# Comparing minibinder mutations against a DUF4065 domain-containing protein

The target is a DUF4065 domain-containing protein from Acinetobacter.

Target sequence: MKALDMANYIVWYANSEHTDSDLTNLKLQKILYYVTTTLFKKNILDNSFNEVIGKWKLGPVFPSVYHEFKNFGGRPITSTIPTIKYINNPHDESDFDFEIEEFDGAYFEVCHELECSIARKVVDALIQKDAFELVNMTHKEPAWFNYESLIKEGDRTLEYNTSELKDARNII

Starting binder sequence: MREKSKIALRYARSFYRESKKRYKKDPTPENRRAYETAKFIYFTALSYDRRGEDIAQTNLAMMLSALKAVRDHLR

This is the structural model for those sequences.
């Protein structure tokens, strides 16, 4: 499972069950972070989806996920990111084709029942909080706070590690 | 990494060249539209590649869909 897959699930679920929630890219990063930490605390996940989680000025960010949702700017995210499935002849690169696969949240739930159950509980707990409240929650955690001076000086190289993810606040 | 911009650039280059050639030989509205579409996608992808930036996956999907329409027109 990739971080973008879980991000798409959060978007899909929130748009289905929390239609008035104003889910921005900033809020998505914090909610995805707390889904990730909760999965680590429950020993369901043993890595961060093979993704970097950066310590940014406004808290944890998955840079790869942040990039994919950039087109929304500061606006609510209203759609998921599709998958491009290339249908190439491996012996003739001029034979170009592809399919666009839209994210299927119901199918994703069937494939990832435990992870999605936890993700829904985390989303339900956090989605009605405004973005600055979520940012402040992450700023109060040692994983961010211990590096505050470096982050404020513009250091973008700092990353969360497994121990820090397990020690994050309990959401559920 | 610029993987998605390089994919767009690779596919757009040949369709840009071919659609340009066909439009210059036979300047129909349909051939002009194919040429202009492929040209726009090619130079957009080139701009991303030269800036060292990658294209978001949604934008790549839109670009490839437009290039598929150009390919089908040229075939």
């Amino acid at each position: 499972m990739k971080a973008l897959d879980m991000a798409n699930y959060i978007v899909w679920y929130a748009n289905s069950e929390h239609t008035d929630s104003d889910l921005t890219n900033l809020k998505l990063q914090k909610i995805l972070y707390y889904v990730t930490t909760t999965l680590f605390k429950k020993n369901i996940l043993d890595n961060s989806f093979n993704e970097v989680i950066g310590k940014w000025k406004l808290g944890p960010v998955f840079p790869s996920v942040y990039h994919e949702f950039k087109n929304f700017g500061g606006r609510p995210i209203t759609s998921t990111i599709p998958t491009i499935k290339y249908i190439n002849n491996p012996h003739d690169e001029s034979d170009f084709d592809f399919e666009i696969e839209e994210f299927d949240g119901a199918y994703f739930e069937v494939c990832h029942e435990l992870e999605c159950s936890i993700a829904r509980k985390v989303v339900d707990a956090l989605i009605q909080k405004d973005a600055f409240e979520l940012v402040n929650m992450t700023h109060k955690e040692p994983a961010w706070f211990n590096y505050e001076s470096l982050i404020k000086e513009g250091d973008r190289t700092l990353e969360y590690n497994t121990s820090e993810l397990k020690d994050a606040r309990n959401i559920i | 990494m610029r993987e998605k911009s390089k994919i767009a650039l690779r596919y757009a280059r040949s369709f840009y060249r071919e659609s340009k050639k066909r439009y210059k030989k036979d300047p129909t509205p349909e051939n002009r539209r194919a040429y202009e579409t492929a040209k726009f996608i090619y130079f957009t992808a080139l701009s991303y590649d030269r800036r060292g930036e990658d294209i978001a996956q949604t934008n790549l999907a839109m670009m490839l869909s437009a290039l598929k329409a150009v390919r089908d027109h040229l075939r």

All structures and binding changes described here are computed predictions, not measurements.

## Y11W

Y11, on the binder's helix 1, hydrogen-bonds to target N88 and rests against F96. In simulations of the complex, the Y11W variant is predicted to bind about as favorably as the starting design, which remains the incumbent, or best design so far.

Tryptophan keeps the F96 contact without the hydrogen bond, suggesting that another large aromatic ring can serve here.

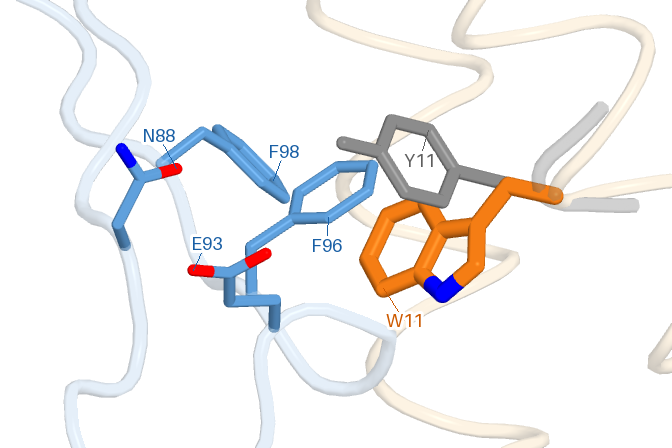
Y11W, with the old side chain in gray, the new one in orange, and target N88, E93, F96 and F98 in blue. These views use one predicted model apiece and draw its polar contacts as dashes; the discussion ignores those that don't recur across predictions.

## Q57K

Q57, on binder helix 3, lies against target I81 and I84 and makes backbone-mediated hydrogen bonds with E68 and P82. Q57K is predicted to be neutral for binding and is not kept.

Lysine retains the E68 bond and touches target L4, E68 and I81, perhaps offsetting the lost P82 and I84 contacts.

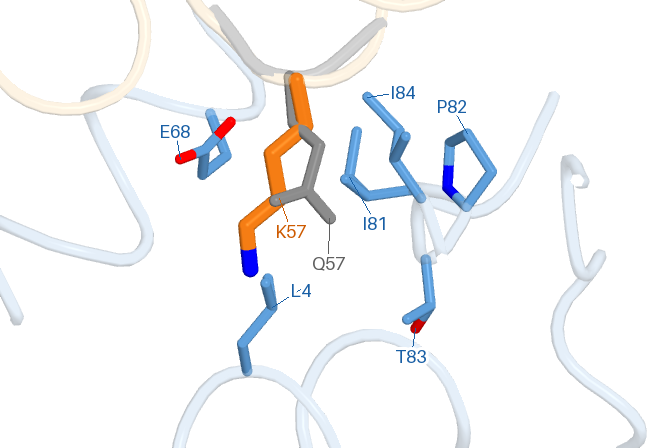
Q57K beside target L4, E68, I81, P82 and I84.

## Q57E

This design swaps the same glutamine, between target E68 and I81, for its acidic counterpart. When Q57E is introduced, predicted binding weakens, so the incumbent stands.

Glutamate cannot be placed reliably in the model. Repulsion from target E68 is a plausible cause, given that lysine is tolerated.

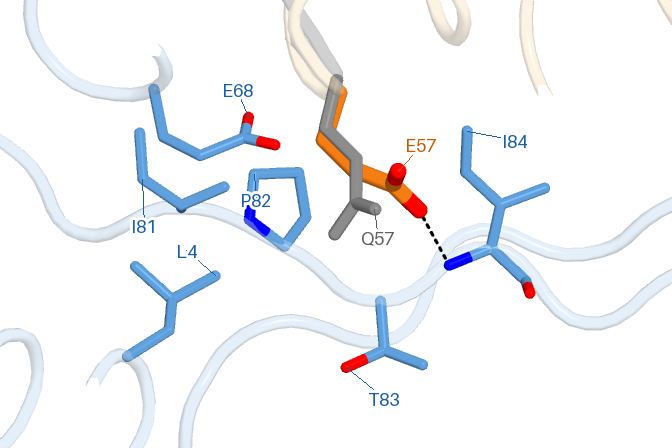
Q57E near target E68, I81, P82 and I84.

## R71D

R71, late in binder helix 3, hydrogen-bonds to the backbone of target F96. In this model, R71D appears to leave predicted binding no better or worse, and arginine stays.

Aspartate only grazes F96, while binder K68 trades its salt bridge with target D97 for contact with F96. Those polar links seem dispensable in this setting.

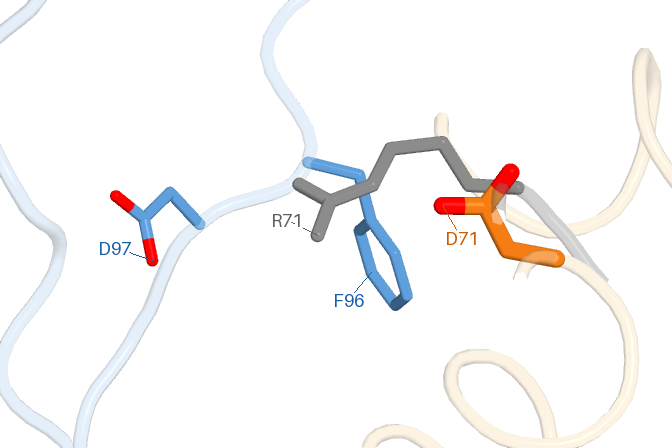
R71D alongside target F96 and D97.

## S65I

S65, on binder helix 3, scarcely reaches target F98 and I100. Following S65I, the target is expected to be bound far better, and this design becomes the incumbent.

Isoleucine settles against both residues, probably filling a hydrophobic space that the small, polar serine leaves open. Elsewhere, binder K4 exchanges its salt bridge with target E68 for hydrogen bonds to the strand residues I84 and Y86.

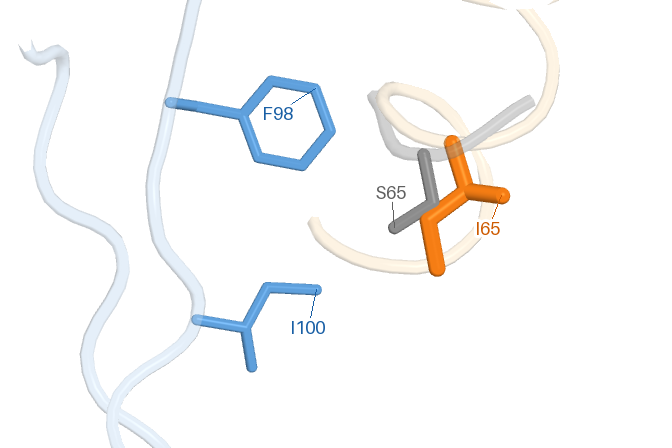
S65I facing target F98 and I100.

## Y11H and N59D

In the new incumbent, binder Y11 touches target E93 and F96 and bonds to the D95 backbone. N59, on helix 3, hydrogen-bonds to target N71. As a result of Y11H and N59D, predicted affinity is lost, and neither is kept.

D59 preserves the N71 bond, but H11 contacts only F96, and binder I65 loses target I100. The smaller ring may be responsible, though the added negative charge could also contribute.

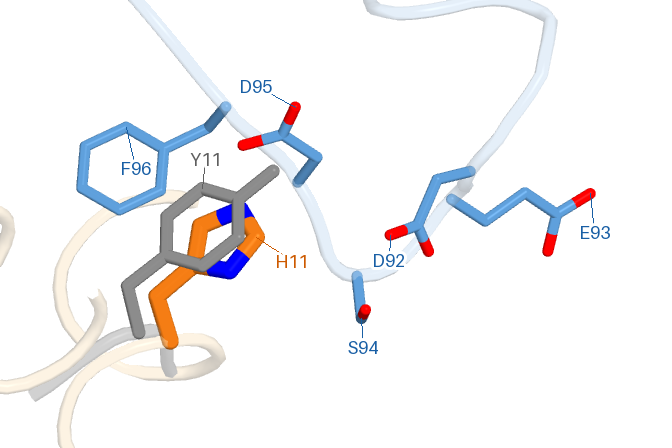
Y11H beside target E93, D95 and F96.

## A56Y

A56, in the binder loop before helix 3, sits against target E68. In simulations, the A56Y variant is predicted to bind far less favorably than the incumbent and is set aside.

No dependable placement emerges for the tyrosine, so contacts cannot explain the loss. The site may simply lack room for a ring.

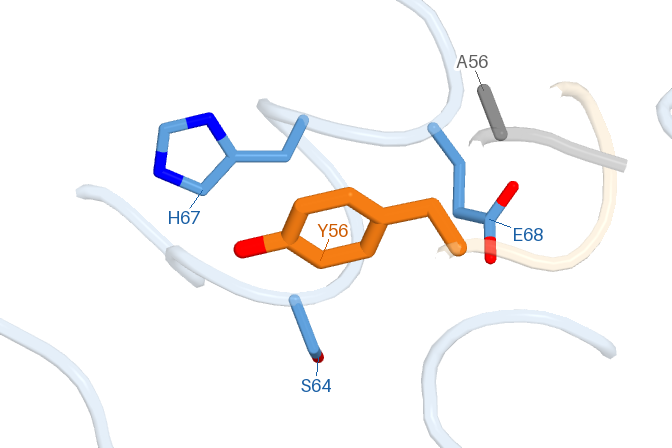
A56Y near target S64, H67 and E68.

## R10H and Q57W

R10, on binder helix 1, has no lasting target contact in the incumbent, while Q57 touches target E68 and I81. Together, R10H and Q57W are predicted to be strongly detrimental to binding, and both are dropped.

H10 only brushes target E93. W57 adds contacts with target T83 and I84, but binder K4 loses its hold on I84 and Y86. The bulky ring may displace K4, although neither mutation is tested alone.

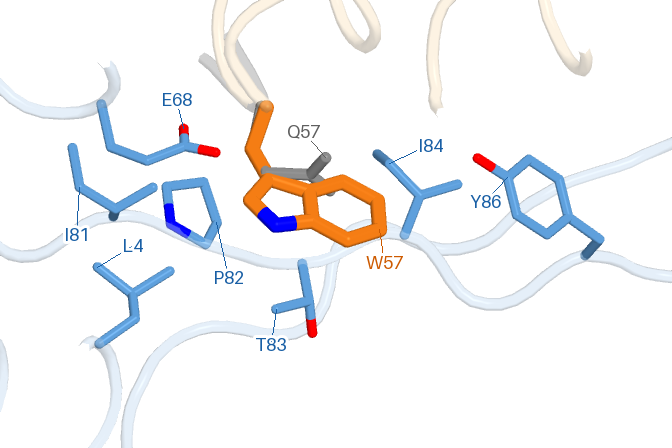
Q57W among target E68, I81, T83, I84 and Y86.

## K4L

K4, early in binder helix 1, hydrogen-bonds with target I84 and Y86 and leans on the latter. When K4L is introduced, modelled binding weakens, so lysine stays.

Leucine touches both residues but bonds to neither, and binder L64 loses target Y86 and F96. Hydrophobic contact alone appears to be a poor substitute for lysine's polar interactions.

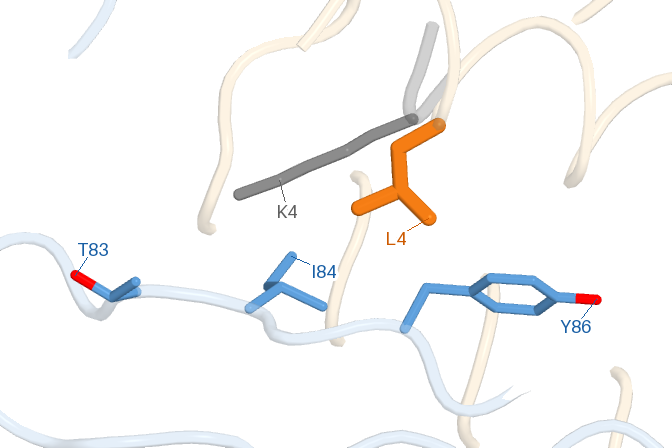
K4L beside target T83, I84 and Y86.

## Q57L and K68R

On binder helix 3, Q57 contacts target E68 and I81, while K68 forms a salt bridge with target D97 and touches F96 and F98. In this model, Q57L with K68R appears to leave predicted binding essentially unchanged, and the incumbent stands.

L57 reproduces glutamine's contacts. R68 keeps the salt bridge and adds a hydrogen bond to the F98 backbone. Binder K4, however, leaves target I84 and Y86 for E68, possibly cancelling any gain.

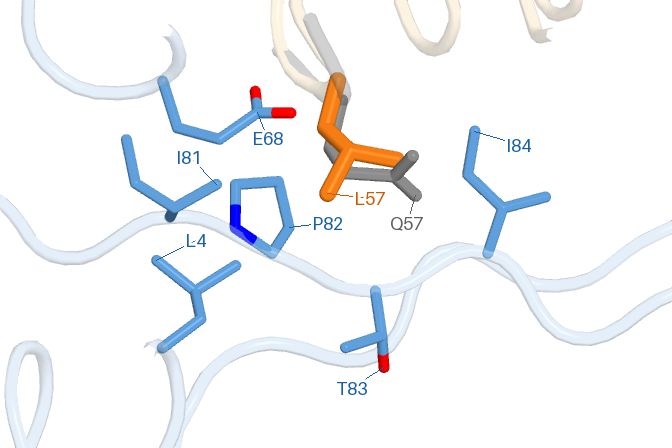
Q57L near target E68, I81 and I84.

## Y11I

This mutation puts a branched aliphatic side chain in place of the binder tyrosine that meets target E93, D95 and F96. Following Y11I, the target is expected to be bound far worse, so tyrosine is retained.

The isoleucine's position is uncertain. Since tryptophan is tolerated in the starting design, the likely requirement is a broad aromatic surface rather than hydrophobicity alone.

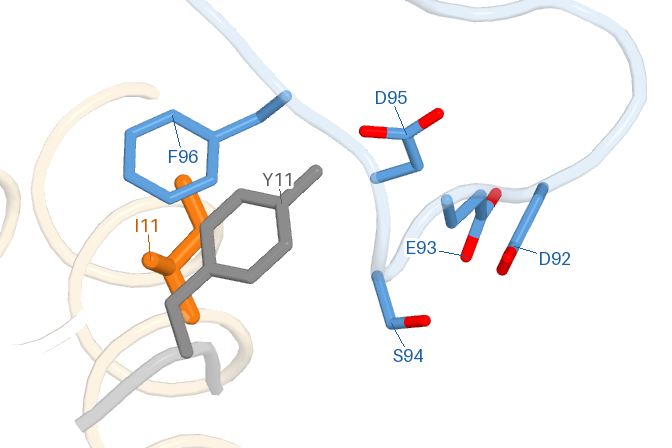
Y11I alongside target E93, D95 and F96.

## A61L

A61, on binder helix 3, nestles against target I84 and I100. As a result of A61L, computed affinity falls, and alanine stays.

Leucine additionally reaches target F98, but binder I65 loses that same contact, and binder D54 and Q57 lose target H67 and I81, respectively. The larger side chain seems to gain its contact at its neighbors' expense.

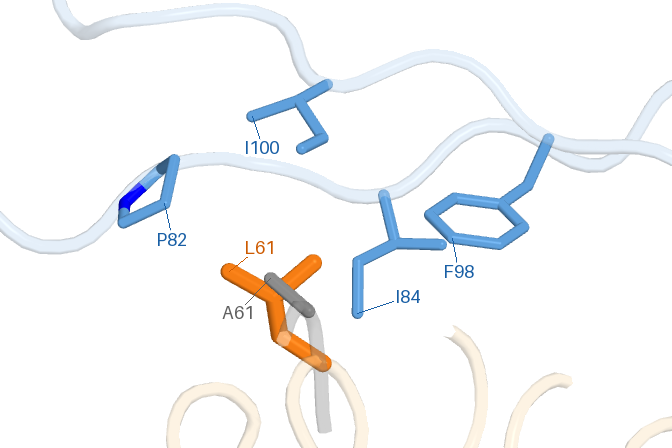
A61L among target I84, F98 and I100.

## S14F

S14, on binder helix 1, makes no consistent contact with the target. In simulations, the S14F variant is predicted to bind more favorably and becomes the incumbent, carrying S65I with it.

Phenylalanine lies against target loop residues E93 and S94. Nearby, binder R10 gains a hydrogen bond to the backbone of target P90, and Y11 switches its bond from target D95 to N88. The ring probably extends the interface and helps seat this loop.

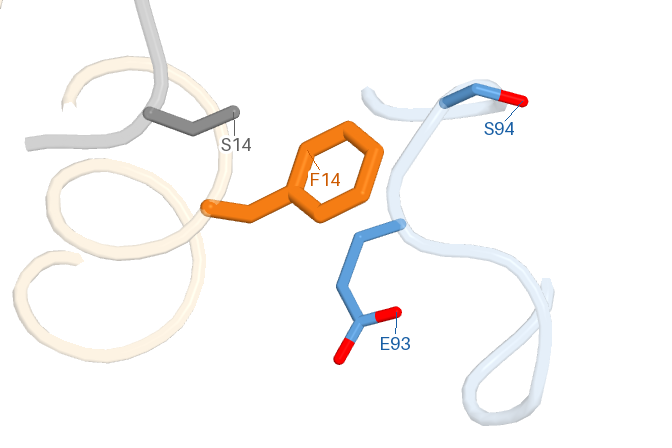
S14F facing target E93 and S94.

## R10V and L64W

Binder R10 now bonds to target P90 and forms a salt bridge with E93. L64, on helix 3, sits among target Y86, F96 and F98. Applied together, R10V and L64W are predicted to be highly detrimental, and neither is kept.

V10 hardly reaches E93, and W64 loses Y86, as do the backbone-mediated bonds from binder K4 and A8. Lost charge pairing and crowding could both contribute.

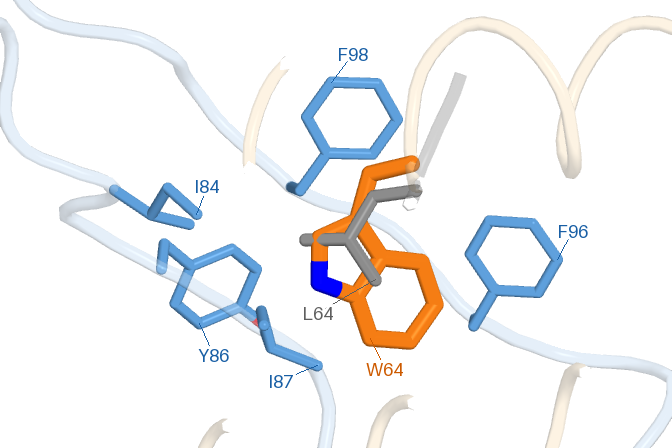
L64W among target I84, Y86, F96 and F98.

## K4Y and I65V

Binder K4 bonds with target I84 and Y86, while I65 spans target F98 and I100. When K4Y and I65V are introduced, predicted binding is greatly weakened, and the incumbent stands.

Y4 touches target I84 and I87 without hydrogen bonding, and binder I7, A8 and Y11 each lose a contact. The shorter V65 misses I100. Both sites appear to suffer, but their shares of the loss cannot be separated.

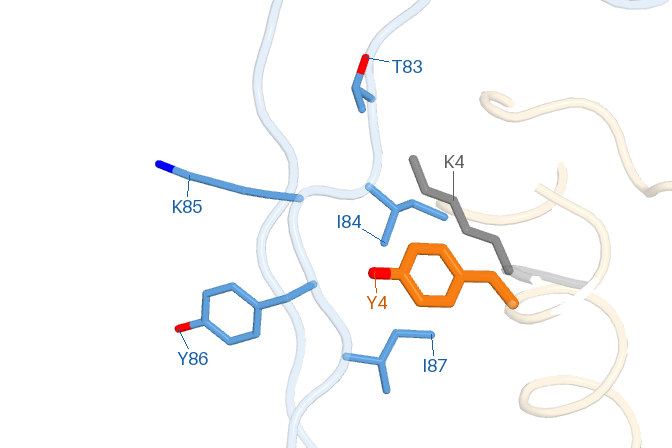
K4Y beside target I84, Y86 and I87.

## Q57L and K68R with F14 present

The pair now enters an incumbent containing S14F. Binder Q57 contacts target E68, I81 and the I84 backbone, and K68 engages target D97 and F98. In this model, Q57L with K68R appears to improve predicted binding, and both join the incumbent.

L57 holds E68 and I81, and R68 again adds a bond to the F98 backbone. This time binder K4 stays with target Y86, and L64 gains target I84. That may explain the different outcome, though neither mutation can be credited alone.

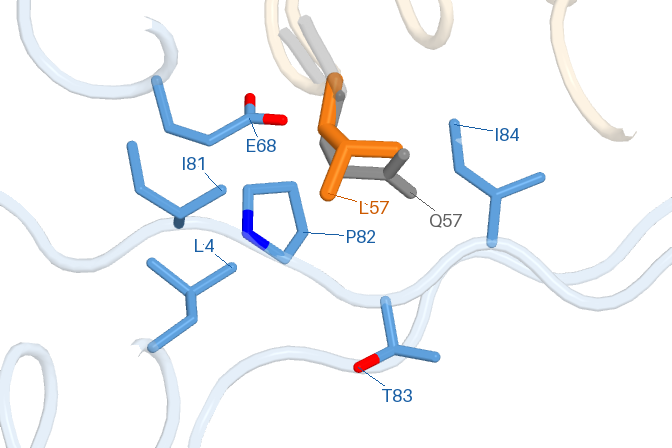
Q57L beside target E68, I81 and I84.

## A8L and L67Y

A8, on binder helix 1, makes a backbone hydrogen bond with target Y86, and L67, on helix 3, touches target F96. Following A8L and L67Y, the target is expected to be bound far worse, so both are dropped.

Y67 still meets F96, but L8 only skims Y86. Binder Y11 also loses its bond to target N88, and F15 parts from F96. Extra bulk at either site may disturb how helix 1 sits.

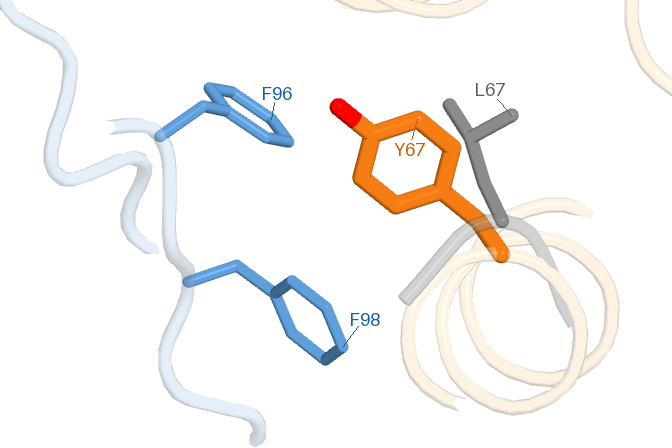
L67Y near target F96 and F98.

## A61W

Binder A61 now rests against target I100 alone. As a result of A61W, predicted affinity drops sharply, and alanine is retained.

Tryptophan touches target I84 and I100, but binder I65 loses I100 and R71 no longer lies against target F96. As with leucine, a larger residue here seems to crowd I65.

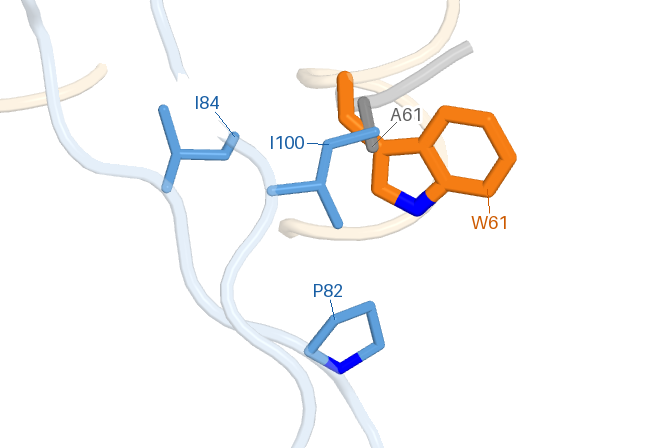
A61W among target P82, I84 and I100.

## The resulting design: S14F, Q57L, S65I and K68R

The best design overall carries these four mutations and is predicted to bind far better than the start, with a confidently modelled interface.

Final binder sequence: MREKSKIALRYARFFYRESKKRYKKDPTPENRRAYETAKFIYFTALSYDRRGEDIALTNLAMMLIALRAVRDHLR

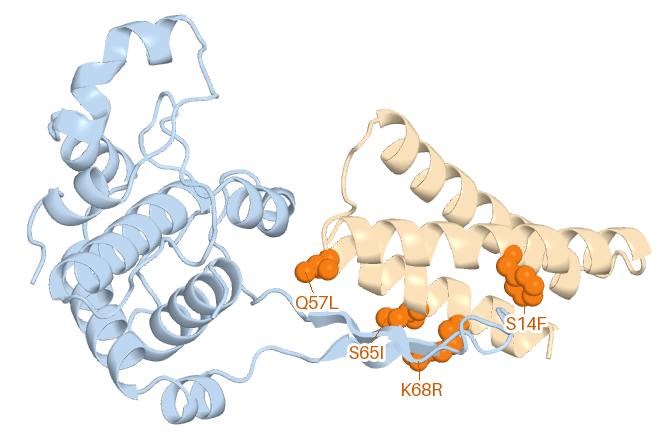
The final complex, with the target in pale blue, the binder in pale orange and the mutated side chains as orange spheres.

## What this target wants from a binder

The predictions favor a helix 3 whose hydrophobic side chains fit target I84, Y86, F96, F98 and I100. Isoleucine at binder position 65 gives the largest predicted gain, beside a small A61 and a medium-sized L64. Binder L57 and R68 help as a pair once F14 is present, with arginine engaging target D97 and the F98 backbone.

On helix 1, the predictions favor large aromatics at positions 11 and 14, against the target loop from N88 to F96, and lysine at position 4, beside target I84 and Y86.

They disfavor bulk at binder positions 56 and 61, an acid at 57, isoleucine at 11 and leucine at 4. Larger residues at 8, 64 and 67, and tryptophan at 57, also look risky, although that evidence comes only from paired mutations.